The target is protease synthase and sporulation negative regulatory protein pai 1, from Bacilli.

Target sequence: MALSVKRCNLNDLDQLTEIAIETFVDTFLPNNRQKDIDQYVMNAFNSSKITDEMHNPESSFYFVFYDHELAGYLKINLGTAQTEEMGPDYLEVQRIYVRKKFQGMGIGNVLMERAVKLAQHNKKKKIWLGVWEKNVAAQIFMLNGTLKKPVHTPF

Starting binder: SKKREIEIIISLNKNPGAPIKLEPIDENILRLTVGDLIVDIVVTEDGEIKPYYNNPERKYDVQVIVR

Predicted complex (target, then binder):
Amino acid sequence: MALSVKRCNLNDLDQLTEIAIETFVDTFLPNNRQKDIDQYVMNAFNSSKITDEMHNPESSFYFVFYDHELAGYLKINLGTAQTEEMGPDYLEVQRIYVRKKFQGMGIGNVLMERAVKLAQHNKKKKIWLGVWEKNVAAQIFMLNGTLKKPVHTPF
Amino acid sequence: SKKREIEIIISLNKNPGAPIKLEPIDENILRLTVGDLIVDIVVTEDGEIKPYYNNPERKYDVQVIVR
Repeated sequence: MALSVKRCNLNDLDQLTEIAIETFVDTFLPNNRQKDIDQYVMNAFNSSKITDEMHNPESSFYFVFYDHELAGYLKINLGTAQTEEMGPDYLEVQRIYVRKKFQGMGIGNVLMERAVKLAQHNKKKKIWLGVWEKNVAAQIFMLNGTLKKPVHTPF
Repeated sequence: SKKREIEIIISLNKNPGAPIKLEPIDENILRLTVGDLIVDIVVTEDGEIKPYYNNPERKYDVQVIVR
């Protein structure tokens, strides 16, 4: 099997932390100061923060593997775990990232398909995601991330 | 410089079983595909973001909100 998707558990904490930092830095370092990147990583992608997110029952993480190699990850939020007050009919795709090596291979679409299935399983009528305007044309999709104003920073 | 956030909202019950793709197709165009519905999200020369639907009557099935 070329592609597989797995829900993360606490045994995946180190691997999740590593890919989250890697993909965040790859996405945002070119347009931001190293100091700001380091600060965000220290505060947002430490083991304690990710552990707390993994323990939230309305939040979950998923890996995608290409030929047994970790290629990307997805974070979804429901209910009050959402970064904006959208309400109970919504599923938020908060993080959807593909490692640079695996970009351009349609793997982000595989993660999006998983998000759709999760929304259907949870009887959600809508999926939402935020996109930063300057990332629209150049992307790796949502992979350059949308910088929302920090009320609910992952950064 | 202007900074904006875009929210994409996809109504799943209006698009049952539809595959969803989000692909950059040019430096200034992000293509969202939901089944046979195509929404090109374009950053214009003056920095505005405008969605263009291949079927404008379905804009409530897939909404692109520019903040």

The structures and binding effects described here, however plausible, are computed rather than measured.

What does E5N/I6M/I41K do to the starting binder? Its Glu5 lies near the target's like-charged Glu84, its Ile6 pairs backbones with and rests against target Val131, and its Ile41 grazes target Val136.

Prediction: The trio is expected to hurt. No reliable bound arrangement emerges, so the contacts cannot show which change is responsible. The start remains the running best.

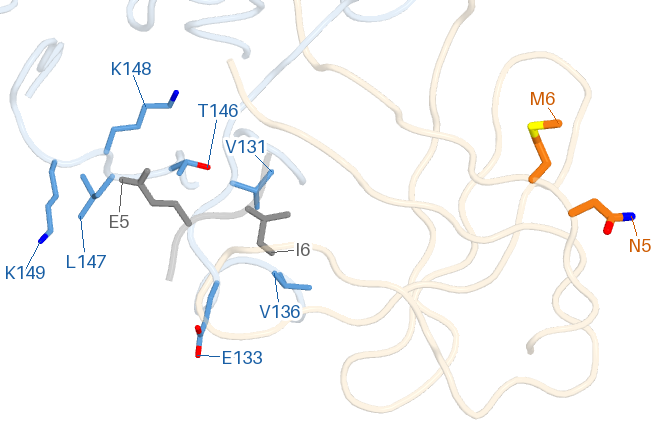
I6M and E5N laid onto the earlier pose near target Val131 and Glu133, with old side chains gray, new ones orange and target residues blue. These views use one predicted model apiece and draw its polar contacts as dashes; a bond that most other predictions lack is treated as absent in the text.

How does E5L/L12W/R67Y fare? Besides replacing Glu5, this trial alters the binder's loop residues Leu12, which contacts target Lys125 and Ile127, and Arg67, which forms a salt bridge with target Glu84.

Prediction: Predicted binding is greatly reduced, with no dependable placement of the binder. Crowding by tryptophan or the missing salt bridge could contribute, but neither is tested alone.

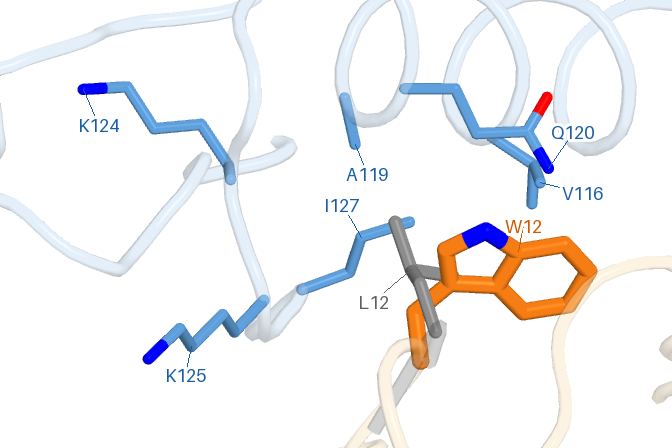
L12W beside target Lys124, Lys125 and Ile127.

What about I9F alone? Ile9, in the binder's first strand, lies against target Lys126.

Prediction: This is a predicted loss, and the new contacts are uncertain. Isoleucine's branched side chain suits strands, and an aromatic ring may fit this spot less well.

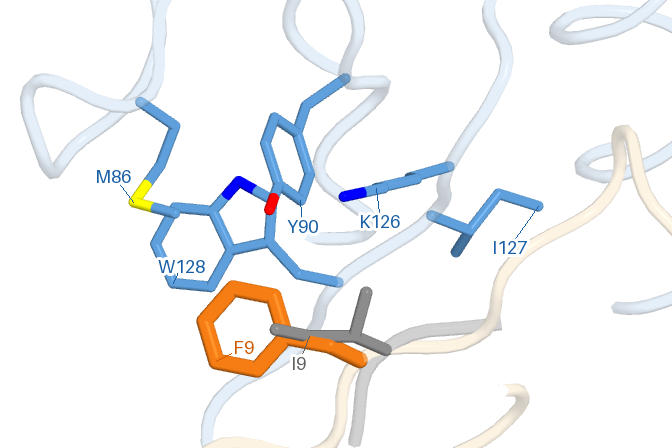
I9F near target Met86, Lys126 and Trp128.

What happens with I49N? Ile49, in the binder's fifth strand, leans on target Glu133.

Prediction: The change is predicted to destabilize the complex severely, leaving no trustworthy pose. Polar asparagine may remove greasy packing against the glutamate's carbon stem or disturb the binder's own fold.

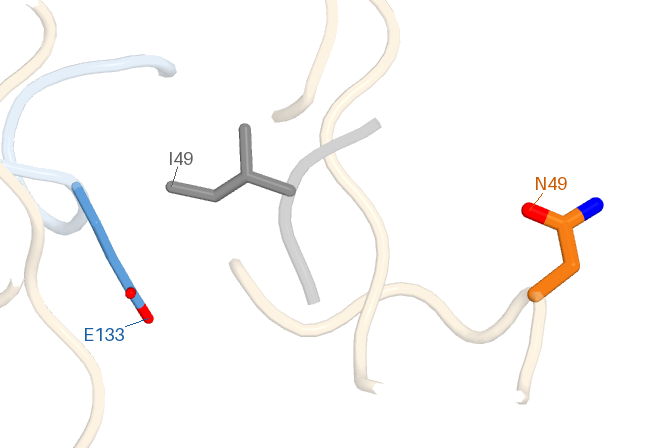
I49N laid onto the earlier pose beside target Glu133.

Does N13W make a difference? Asn13, in a binder loop, only brushes target Lys125.

Prediction: It is expected to hurt. The binder has no well-defined placement, and the faint original contact does not explain why.

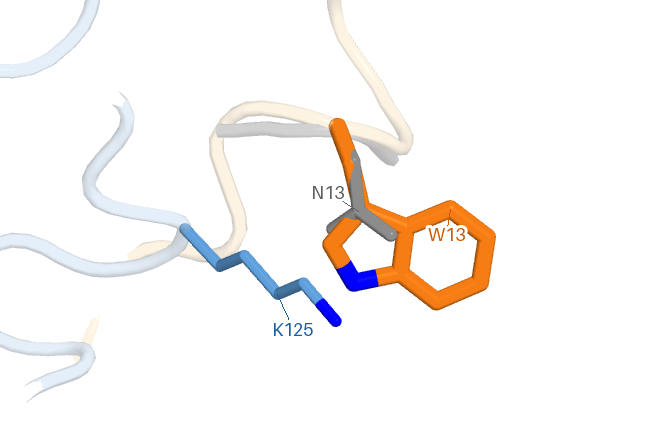
N13W next to target Lys125.

What does E5L do by itself? Glu5, in the binder's first strand, holds its negative charge near target Glu84.

Prediction: A large predicted gain makes this the running best. Leu5 nestles against target Gly130, Val131 and Trp132. Farther along the binder, Ile9 reaches target Met86, while Ser11 and Leu12 engage target Lys126. Leucine probably both relieves charge repulsion and adds nonpolar packing. The earlier loss with E5L/L12W/R67Y therefore points to one or both companion changes.

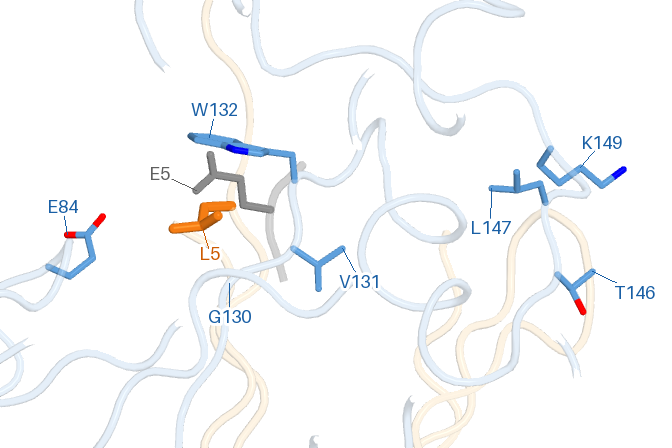
E5L among target Glu84, Gly130, Val131 and Trp132.

With Leu5 carried forward, what does E7P/L12F/E27Q bring? Binder Glu7 touches target Trp128 near Glu84, binder Leu12 lies along target Lys125 through Ile127, and binder Glu27 makes a salt bridge with target Lys149.

Prediction: Predicted binding is sharply reduced. The binder shifts: Pro7 still meets target Trp128, Phe12 keeps its backbone bond but packs only against target Ile127, and Gln27 loses the salt bridge. Proline may distort the strand, though its share is unknown.

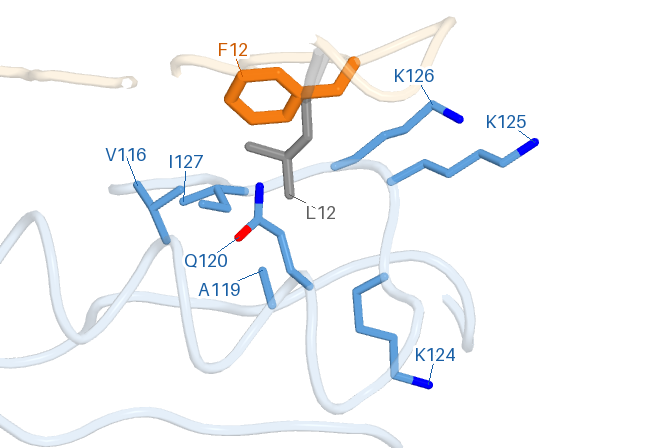
L12F beside target Lys125, Lys126 and Ile127.

How about K3V/L5A/E23L? In the running best, Lys3 hydrogen-bonds to the backbone of target Phe155, Leu5 covers target Gly130 through Trp132, and Glu23 skims target Ile140 and Asn144.

Prediction: The set is expected to hurt badly. Val3 and Leu23 find packing partners, but Ala5 reaches only target Trp132. Shrinking the binder's helpful leucine is a plausible cause, although this trial does not isolate it.

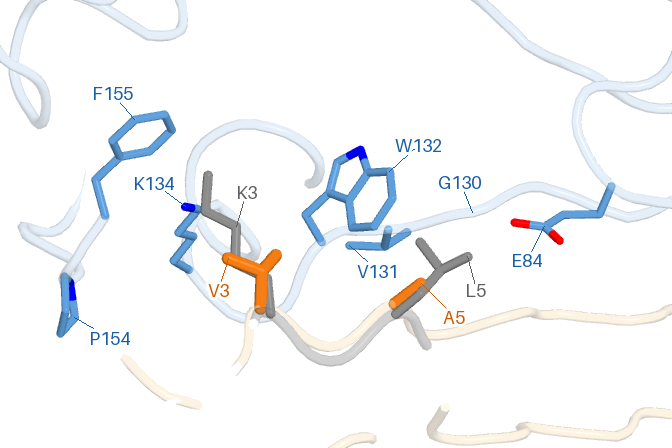
K3V and L5A near target Trp132, Lys134 and Phe155.

What follows from L22Y? Leu22, in the binder's second strand, sits against target Leu143.

Prediction: The predicted loss is large. Tyr22 adds a contact with target Met112, but the binder loses Ser11's hydrogen bond to target Lys126 and Leu30's contact with target Val136. The larger, more polar ring may unsettle the fit elsewhere.

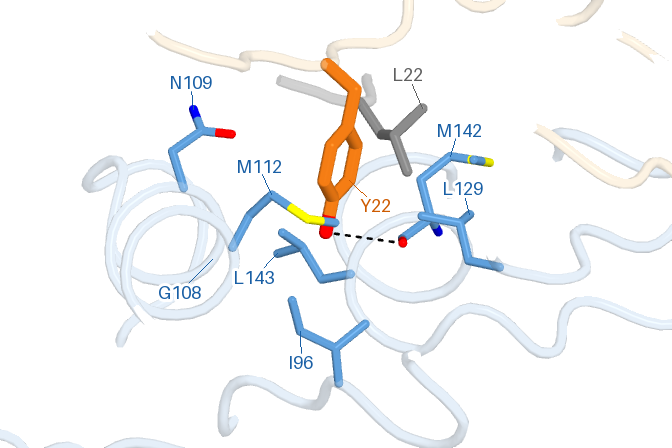
L22Y near target Met112 and Leu143.

What is the effect of S11E? Ser11, at the end of the binder's first strand, hydrogen-bonds to target Lys126.

Prediction: Predicted binding is reduced, even though Glu11 lies against that lysine and forms a salt bridge. The contacts do not explain this, but restraining and dehydrating a long, charged side chain may cost more than the pairing returns.

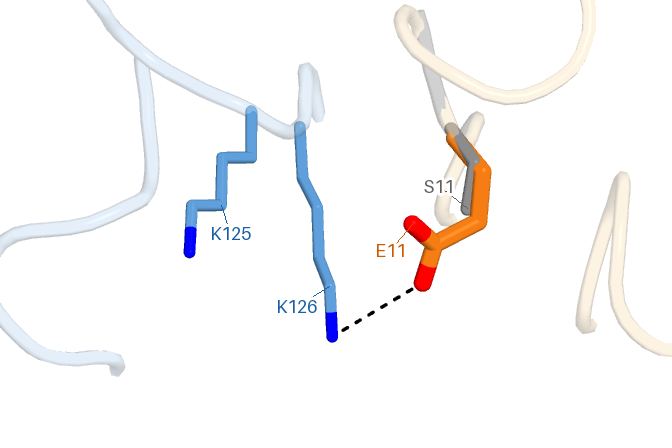
S11E beside target Lys125 and Lys126.

Does K3G matter? The binder's loop residue Lys3 touches and hydrogen-bonds to target Phe155.

Prediction: Predicted binding is essentially unchanged, and the running best stays. Gly3 hardly reaches target Glu133 and Lys134, while binder Ser1 gains a hydrogen bond to Lys134. The old contacts appear dispensable or replaceable.

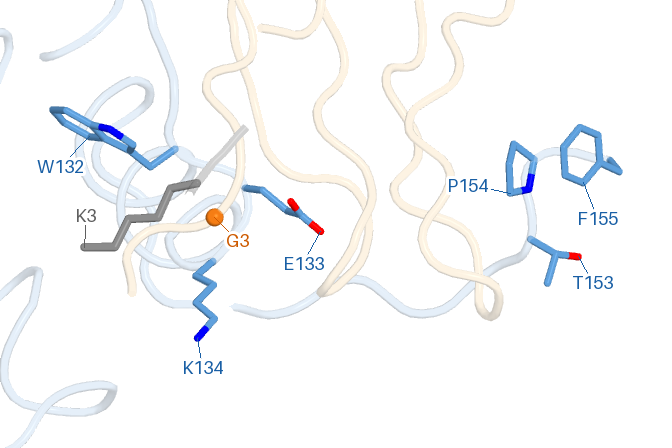
K3G near target Glu133, Lys134 and Phe155.

Where does I9Y/S11W/P24F lead? Binder Ile9 contacts target Met86 and Lys126, binder Ser11 bonds to that same lysine, and binder Pro24 rests on target Ala137 and Phe141.

Prediction: These changes are predicted to destabilize the complex strongly, and no credible pose results. The added aromatic bulk may be too much, consistent with I9F, but no single change can be blamed.

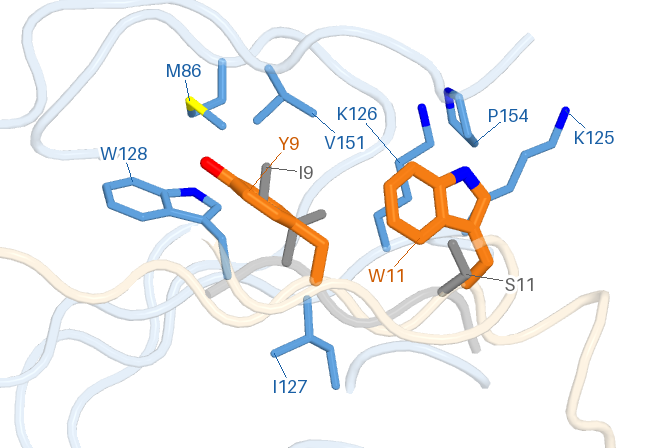
I9Y and S11W near target Met86, Lys126 and Trp128.

What comes of R4I/I8R/S11E? Binder Arg4 and Ile8 pair backbones with target Glu133 and Leu129 respectively, the arginine adding a salt bridge and the isoleucine nonpolar packing. Binder Ser11 bonds to target Lys126.

Prediction: A large loss is predicted, with the binder's position unresolved. S11E is already unfavorable alone, and removing a salt bridge while putting charge against a leucine probably adds to the cost.

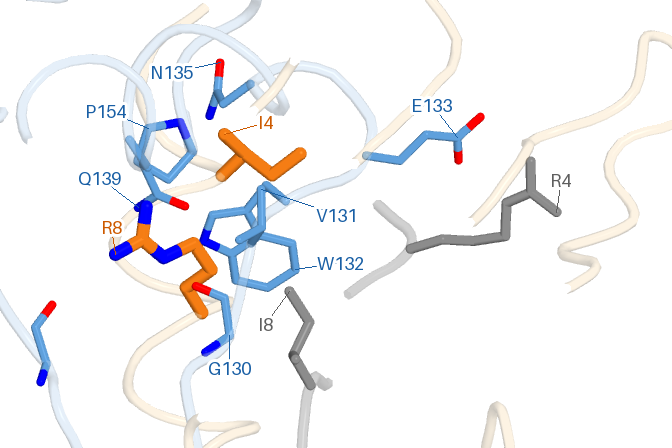
I8R and R4I laid onto the earlier pose near target Gly130, Val131 and Glu133.

How does K3D play out? It reverses the charge of binder Lys3, the partner of target Phe155.

Prediction: Predicted binding is improved, and K3D joins E5L in the running best. Asp3 settles against target Trp132 and Lys134 and hydrogen-bonds to the latter's backbone. Binder Asn13 gains a backbone bond to target Lys125, and binder Pro24 meets target Gln139. These additions seem to outweigh repulsion between the aspartate and target Glu133. Since glycine makes little difference here, merely removing lysine is unlikely to explain the gain.

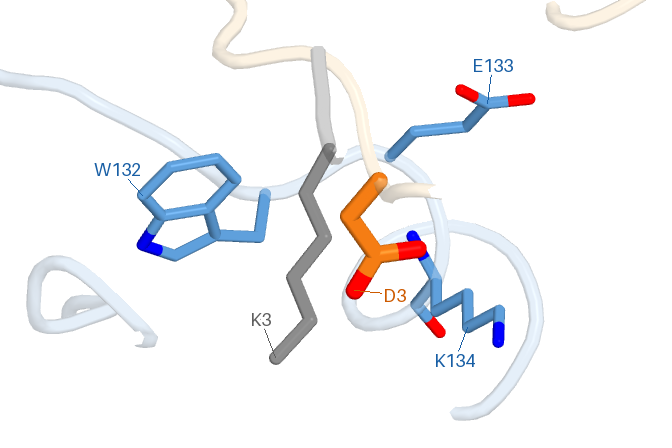
K3D near target Trp132, Glu133 and Lys134, with the old binder laid onto the new pose.

What about L5K/P24F/I29S? Binder Leu5 covers target Gly130 through Trp132, binder Pro24 touches target Gln139, and binder Ile29 grazes target Val136.

Prediction: The combination is expected to hurt. Lys5 forms a salt bridge with target Glu84 but keeps only Trp132 of its former partners, while binder Phe24 meets target Val136 and Ile140. Binder Arg4 and Asn13 lose some hydrogen bonding. The new charge pair may not repay the lost packing, though the effects cannot be separated.

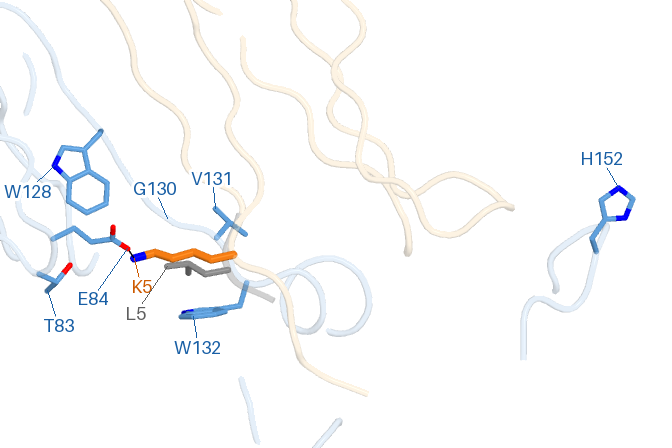
L5K among target Glu84, Gly130, Val131 and Trp132.

What does S11D/D26S/N28G do? Binder Ser11 hydrogen-bonds to target Lys126, while Asp26 and Asn28, in the binder's second strand and the following loop, just brush target Val136.

Prediction: The set is predicted to stabilize the complex and enters the running best. Gly28 makes backbone hydrogen bonds with target Val136 and Ala137, whereas Asp11 and Ser26 make only glancing contact. Binder Val43 gains target Glu133, although binder Asn13 and Ile20 lose contacts. Glycine's flexibility may let the loop approach more closely, but the credit belongs to the changes together.

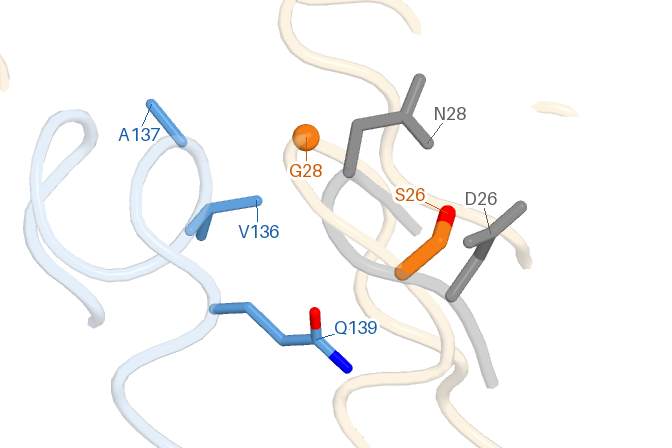
N28G and D26S beside target Val136, Ala137 and Gln139.

The best design overall carries K3D/E5L/S11D/D26S/N28G, with a confidently modelled interface and a large predicted gain over the start.

Its sequence: SKDRLIEIIIDLNKNPGAPIKLEPISEGILRLTVGDLIVDIVVTEDGEIKPYYNNPERKYDVQVIVR

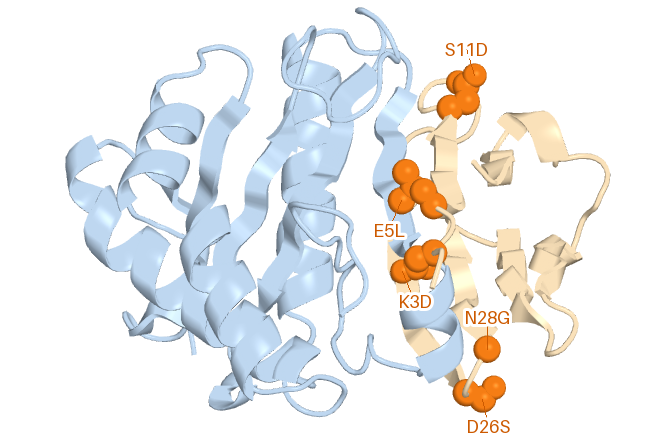
The whole final complex, with the target pale blue, the binder pale orange and side chains that differ from the start as orange spheres.

The predictions favor a binder that lays a strand along target Lys125 through Glu133, pairing backbones through its Arg4, Ile6, Ile8, Ile10 and Leu12. The clearest preference is for leucine at binder position 5, against target Gly130 and Trp132, in place of an acid near target Glu84. Aspartate is favored at position 3, and aliphatic side chains at 9, 22 and 49. Combined changes suggest, less firmly, keeping arginine at 4, isoleucine at 8, leucine at 12 and glycine at 28.

The predictions argue against aromatic bulk at binder positions 9, 13 and 22, asparagine at 49 and glutamate at 11, and tentatively against proline at 7 or charge at 8. On this target, they favor snug packing and backbone pairing over adding a salt bridge for its own sake.